Design review: a minibinder against a bacterial nucleotidyltransferase-like protein

The target is a bacterial nucleotidyltransferase-like protein, possibly a single domain of it. The site spans several helices, a few strand residues and a loop that mixes acidic and hydrophobic side chains.

Target sequence: MDIRVEEKEYKTLLEKELERITAELKKLGAEKILLFGSYAAGREDLFTDLDIIAVLKSDLPFIERVGFIYRKIVPKVAADILVYTPEEWQTVKEKPFFKRAAAEGRVLYEKVGNGRG

Starting binder, 93 residues: QSAKLKKKKLRIDEKYIVYRALAIKKQADGDEEGAKEALAKTLEIAKKVIKGMSKEDRKIFLKILEKIDKGEMKKIIKKKLTKIFQRGLKNYN

Structure prediction before any mutation:
């Protein structure tokens, strides 16, 4: 089996899937979408291909938000999509974990004017 | 009552994903005990998924894990491990 062909095909799948997931999160009302983790840093992770933080309004608890988003998007690759509300994000964004995620990752989408209280 | 609703609504692949996300959140919050509990849930699910794999997939999966344990892992081998596990997770449901 040609490892280079398999790697190229999988990389293409990840790129297409990242675009699709981003678009679906925007349709669901995401105000900010951040790619982080090993993919954003160019590293491989054992069990996850894409690590994403989405900021969107929701009345659901954290676990139910993640479950709801997973059901709507149905990722074709291994993806962790953490979902924070705008209020939660304002509280956590300055913590070391999230500052590192922003520094090593990249913002895929941010709604204009999304800083007003 | 909330736990009862979650159990009825969540498939095994959904449980794996939400508990992984919870473990990451707990780590980011500095809650080591909560992160360990959530990770234990993901490991319990992973064990079930491995048992449910086809014999062919399980042999490949275990062979790759053995290489990782011996420090012989390459990036492309890690991708194969992830792909096989995700297939097993989806097929379990």
């Amino acid at each position: 089996m040609d490892i280079r062909v398999e790697e190229k095909e999988y990389k293409t799948l990840l790129e297409k899937e990242l675009e699709r997931i981003t678009a679906e999160l925007k349709k669901l009302g995401a105000e900010k979408i951040l790619l982080f983790g090993s993919y954003a840093a160019g590293r491989e992770d054992l069990f996850t291909d894409l690590d994403i933080i989405a900021v969107l309004k929701s009345d659901l608890p954290f676990i139910e938000r993640v479950g709801f988003i997973y059901r709507k998007i149905v990722p074709k690759v291994a993806a962790d999509i953490l979902v924070y509300t705008p209020e939660e994000w304002q509280t956590v964004k300055e913590k070391p974990f999230f500052k590192r995620a922003a520094a090593e990752g990249r913002v895929l989408y941010e709604k204009v004017g999304n800083g007003r209280g | 009552q909330s736990a009862k609703l979650k159990k009825k609504k969540l498939r095994i692949d959904e449980k794996y994903i939400v508990y992984r996300a919870l473990a990451i959140k707990k780590q980011a919050d500095g809650d080591e005990e909560g992160a360990k509990e959530a990770l234990a849930k993901t490991l319990e699910i992973a064990k079930k998924v491995i048992k449910g794999m086809s014999k062919e997939d399980r042999k490949i999966f275990l062979k790759i894990l053995e290489k990782i344990d011996k420090g012989e892992m390459k990036k492309i081998i890690k991708k194969k491990l992830t792909k096989i596990f995700q297939r097993g997770l989806k097929n379990y449901n």

The binder meets the site mainly through its second and fifth helices. All structures and binding effects here are computed, and only experiment could confirm them. Each candidate makes one swap in the binder and is compared with the baseline, the best design so far.

Candidate 1. Lys25Glu is predicted to be strongly affinity-lowering. Lys25, in helix 2, lies against target Phe62, and with glutamate the binder has no reliable placement. The aromatic ring may favor lysine's long, positively tipped chain over a shorter acid.

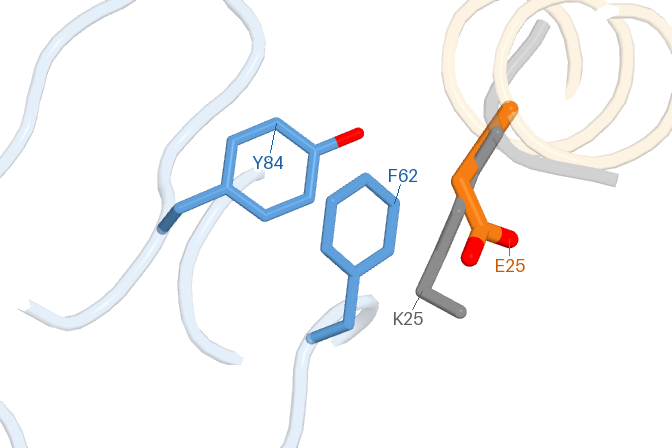
Lys25Glu near target Phe62 and Tyr84, with the old side chain gray, the new one orange and target residues blue. The close-ups each come from a single predicted structure, whose polar contacts are dashed; the description keeps to bonds found in a majority of the models.

Candidate 2. Lys9Phe on the target: a probable wash. Lys9, in a loop, makes a backbone hydrogen bond with target Arg71, whereas phenylalanine finds no lasting partner. Binder Ile24 also loses touch with target Phe97. Neither contact appears essential, and Lys9 stays.

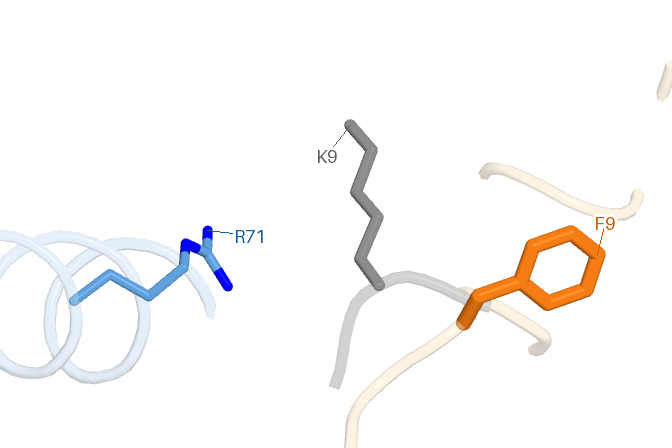
Lys9Phe near target Arg71.

Candidate 3. The predicted verdict on Phe85Asn is a loss. Phe85, in helix 5, rests on Phe47 of the target loop, and the variant cannot be docked with confidence. A small polar amide is probably a poor substitute for one aromatic ring against another.

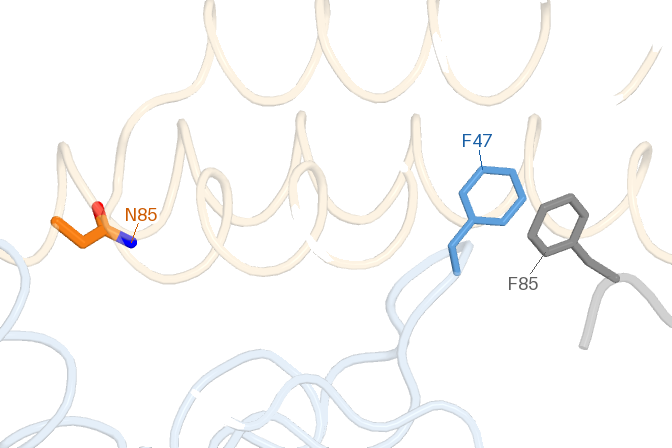
Phe85Asn near target Phe47, with the variant laid onto the baseline pose.

Candidate 4. The model suggests that Ile68Arg leaves affinity about where it was. Ile68, in helix 4, only grazes target Leu46, and arginine brushes both Leu46 and Asp45. The pose shifts and binder Thr82 meets target Ala78, but with no clear benefit, so Ile68 stays.

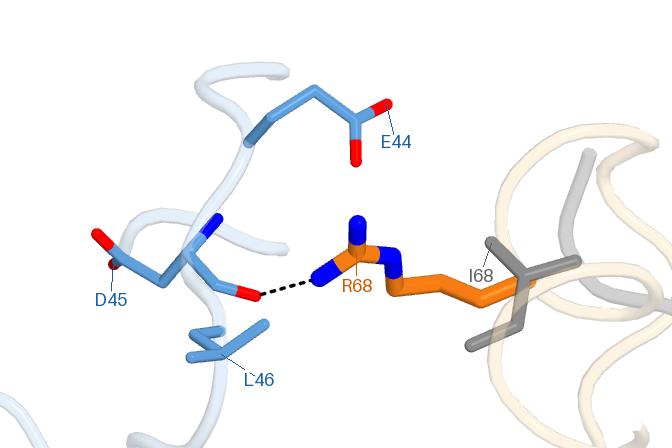
Ile68Arg near target Glu44, Asp45 and Leu46, with the old binder laid onto the new pose.

Candidate 5. Lys78Val comes out as affinity-lowering in the prediction. Lys78, in helix 5, skims target Glu44 and Leu46, and valine leaves the pose uncertain. Such light contact explains little, though losing a positive charge beside an acidic loop could matter.

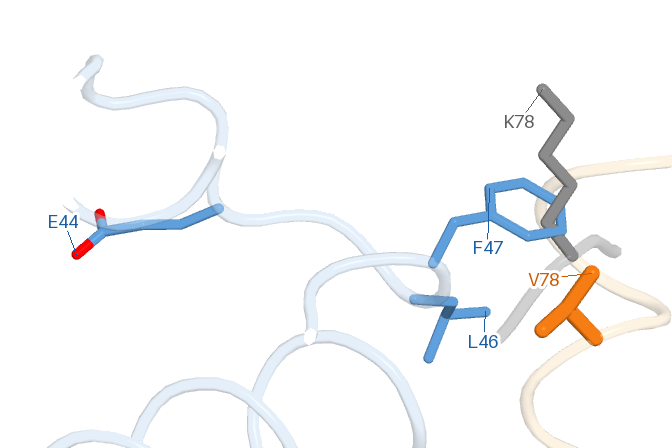
Lys78Val near target Glu44, Leu46 and Phe47.

Candidate 6. Tyr16Ala is a probable impairment to binding. Tyr16, in helix 2, makes only glancing contact with target Phe47, yet the alanine variant has no dependable pose. The ring may support the binder's own structure, but the contacts do not settle this.

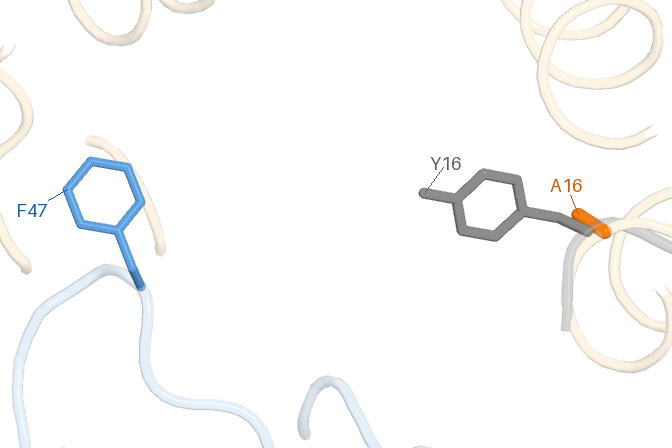
Tyr16Ala near target Phe47.

Candidate 7. For Lys78Glu, the computed verdict is a loss. Lysine's light touch on target Glu44 and Leu46 again gives way to an uncertain pose. Since neutral valine also fares worse, repulsion alone seems insufficient as a reason, and lysine's charge or reach probably contributes something.

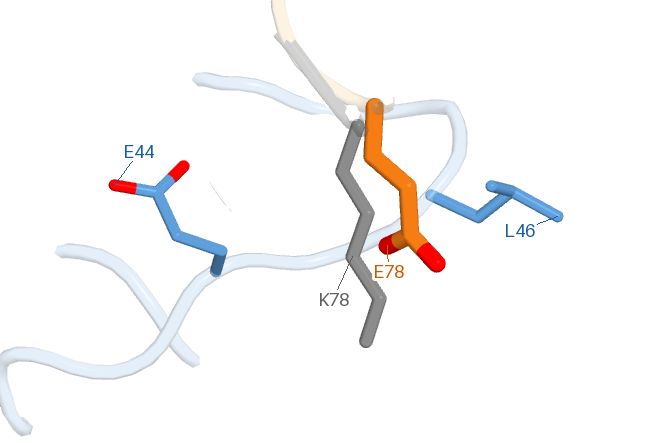
Lys78Glu near target Glu44 and Leu46, with the variant laid onto the baseline pose.

Candidate 8. The model suggests that Lys90Val leaves affinity lower than before. Lys90, in helix 5, hydrogen-bonds to the backbone of target Pro75, and the variant has no trustworthy placement. Valine's side chain cannot make that bond and is less suited to a helix, and either could account for the result.

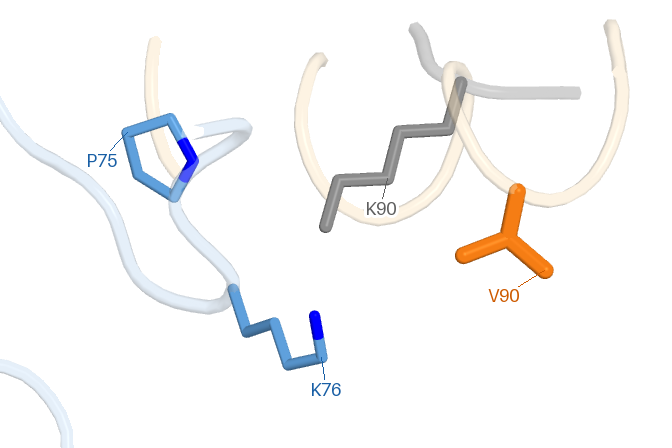
Lys90Val near target Pro75 and Lys76.

Candidate 9. Ala46Ile is predicted to be affinity-enhancing. The binder's Ala46, in helix 3, has no consistent contact, while isoleucine reaches target Phe47. The larger hydrophobic side chain probably buries more of the ring that binder Phe85 already touches. Ile46 enters the baseline.

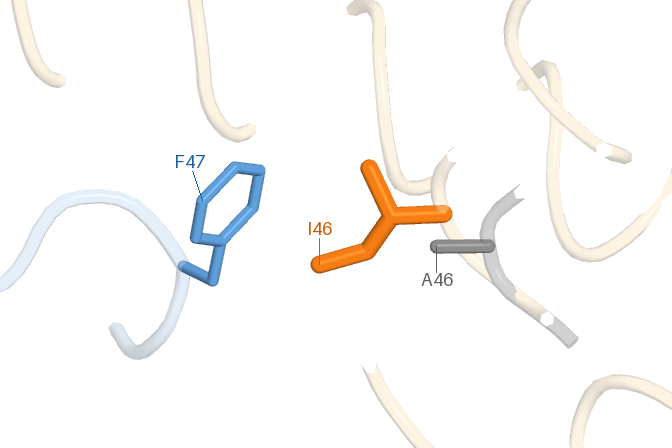
Ala46Ile near target Phe47.

Candidate 10. Lys80Met on the target: probable impairment. Lys80, in helix 5, has no regular target partner, yet methionine leaves the docking in doubt. The contacts offer no explanation, and Lys80 stays.

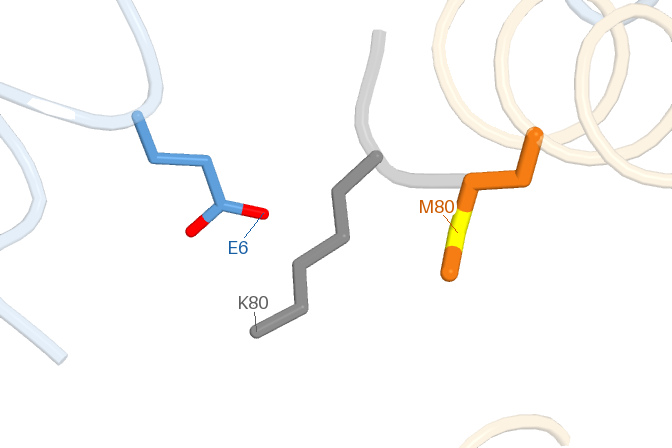
Lys80Met near target Glu6, with the variant laid onto the baseline pose.

Candidate 11. Tyr16Phe is judged a likely loss. Phenylalanine settles against target Phe47, which tyrosine only grazed, but binder Phe61 loses its contact with that ring and binder Asp13 stops packing against target Tyr70. Alanine and phenylalanine both lack the hydroxyl, so the whole tyrosine may help keep its neighbors in position.

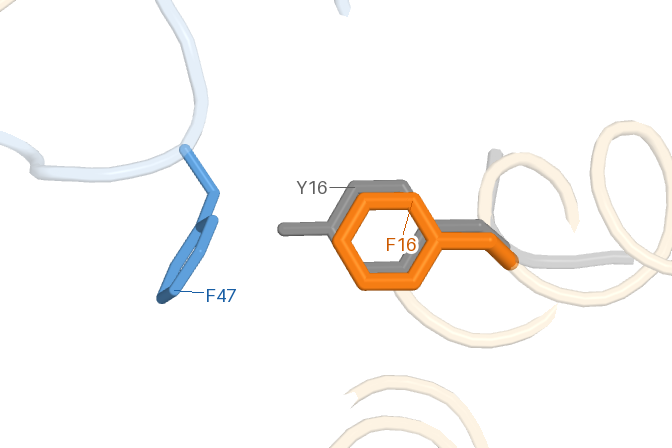
Tyr16Phe near target Phe47.

Candidate 12. The model suggests that Arg20Glu leaves affinity far lower than before. Arg20, in helix 2, forms salt bridges with target Asp45 and Asp80 and lies against the latter. With glutamate, no convincing pose emerges, probably because attraction to these acids becomes repulsion.

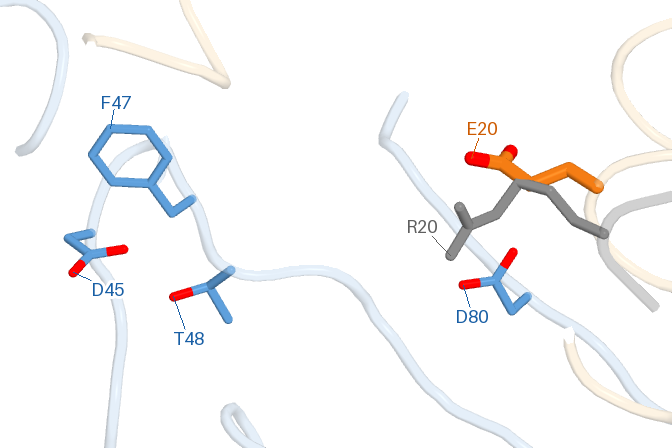
Arg20Glu near target Asp45, Phe47, Thr48 and Asp80.

Candidate 13. Ile24Met is predicted to be roughly affinity-preserving. Ile24, in helix 2, touches target Asp80, Leu82 and Phe97, and methionine keeps all but Phe97. A hydrophobic side chain of similar size seems adequate, but brings no advantage, so Ile24 stays.

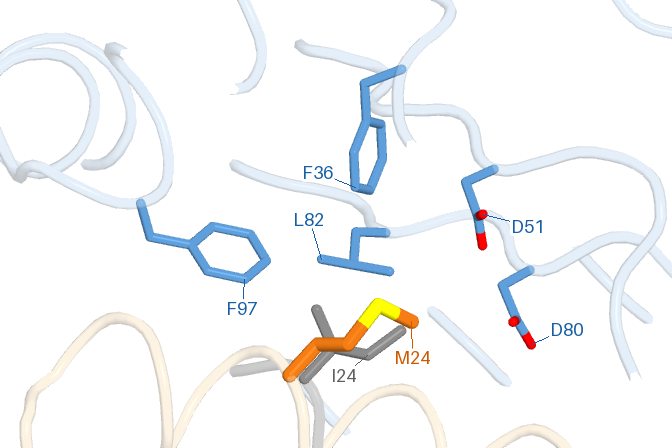
Ile24Met near target Asp80, Leu82 and Phe97.

Candidate 14. Lys79Ile is a probable improvement in binding. Lys79, in helix 5, lies against target Tyr10, and isoleucine keeps that contact while adding target Glu7. Binder Lys83 also comes onto Tyr10, although binder Lys78 gives up a hydrogen bond to the backbone of target Asp45. A branched hydrophobic group probably covers this face of the target helix better. Ile79 joins Ile46 in the baseline.

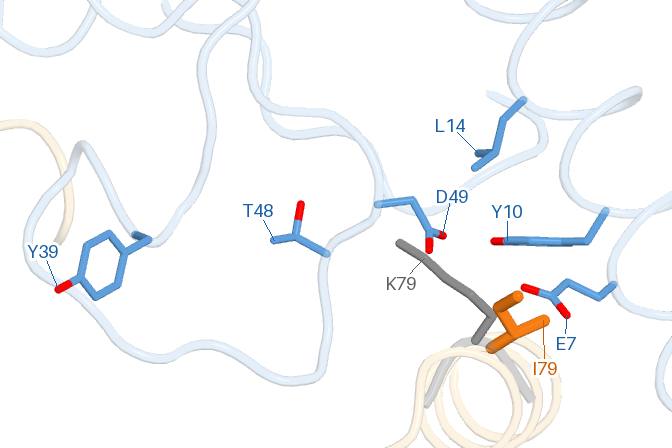
Lys79Ile near target Glu7 and Tyr10.

Candidate 15. The predicted verdict on Thr82Lys is a large gain. Thr82, in helix 5, hydrogen-bonds to the backbone of target Leu46. Lysine instead bonds to the backbones of target Asp45 and Thr48, lies along Leu46 and Asp49, and forms a salt bridge with Asp49. Its length and charge appear well matched to this acidic loop. Binder Lys78 gives up its own links to Thr48 and Asp49, while binder Arg20 trades its Asp45 salt bridge for a hydrogen bond to Thr48. Binder Lys75 also meets target Glu44, and binder Ile76 gains a backbone hydrogen bond with target Glu7. Lys82 is carried forward.

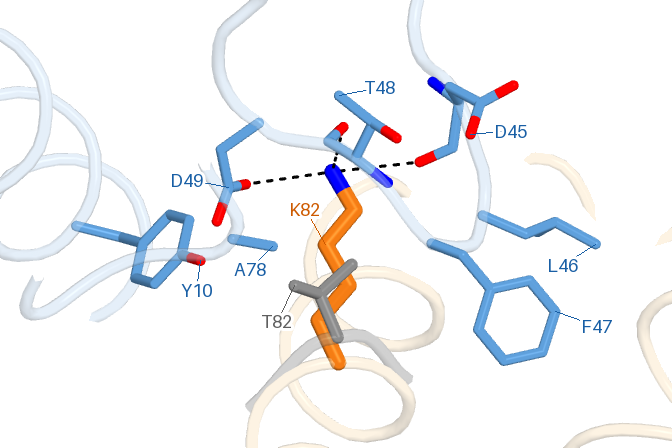
Thr82Lys near target Asp45, Leu46, Thr48 and Asp49.

Candidate 16. The model suggests that Ile68Asp leaves affinity lower than before. In this baseline Ile68 sits against target Leu46, a contact that aspartate loses. Binder Arg20 also loses its hydrogen bond to target Thr48, and binder Lys8 approaches the like charge of target Arg71. Arginine is tolerated here in the starting design, so the trouble may be aspartate's short reach or its negative charge near the acidic loop.

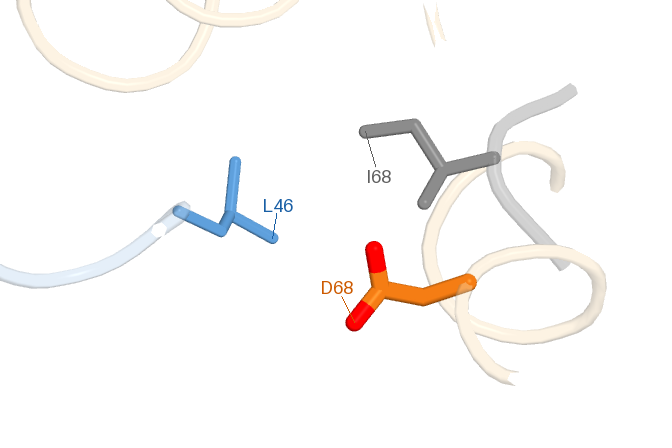
Ile68Asp near target Leu46.

The best design is candidate 15, carrying Ala46Ile + Lys79Ile + Thr82Lys. It is predicted to bind far better than the start, and its interface is modelled with confidence.

Final binder: QSAKLKKKKLRIDEKYIVYRALAIKKQADGDEEGAKEALAKTLEIIKKVIKGMSKEDRKIFLKILEKIDKGEMKKIIKIKLKKIFQRGLKNYN

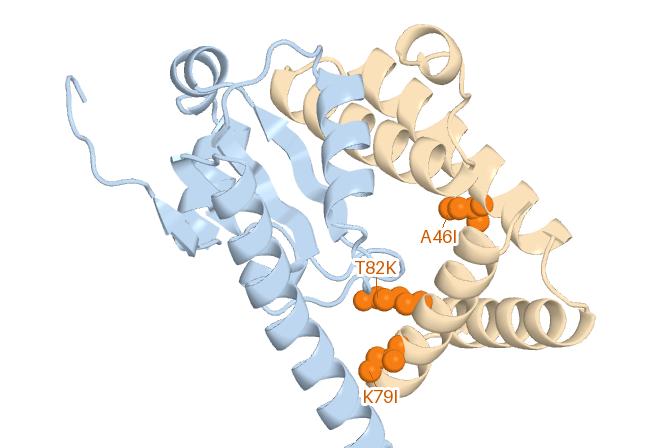
The final complex, with the target pale blue, the binder pale orange and the side chains that differ from the start as orange spheres.

The predictions favor a binder that offers the target's Glu44 to Asp49 loop both positive charge and hydrophobic cover. For charge, they favor binder Lys82 reaching target Asp49 and the loop backbone, Arg20 paired with nearby target Asp80, and lysine kept at 78. For cover, they favor binder Ile46, Phe61 and Phe85 around target Phe47, and Ile68 against target Leu46. Beyond the loop, they favor binder Ile79 on target Tyr10, Lys25 on target Phe62 and Lys90 as it stands, while position 24 accepts isoleucine or methionine. They disfavor acids at binder positions 20, 25, 68 and 78, and a small polar residue at 85. Binder Tyr16 and Lys80 also look best left alone, despite making little or no direct contact.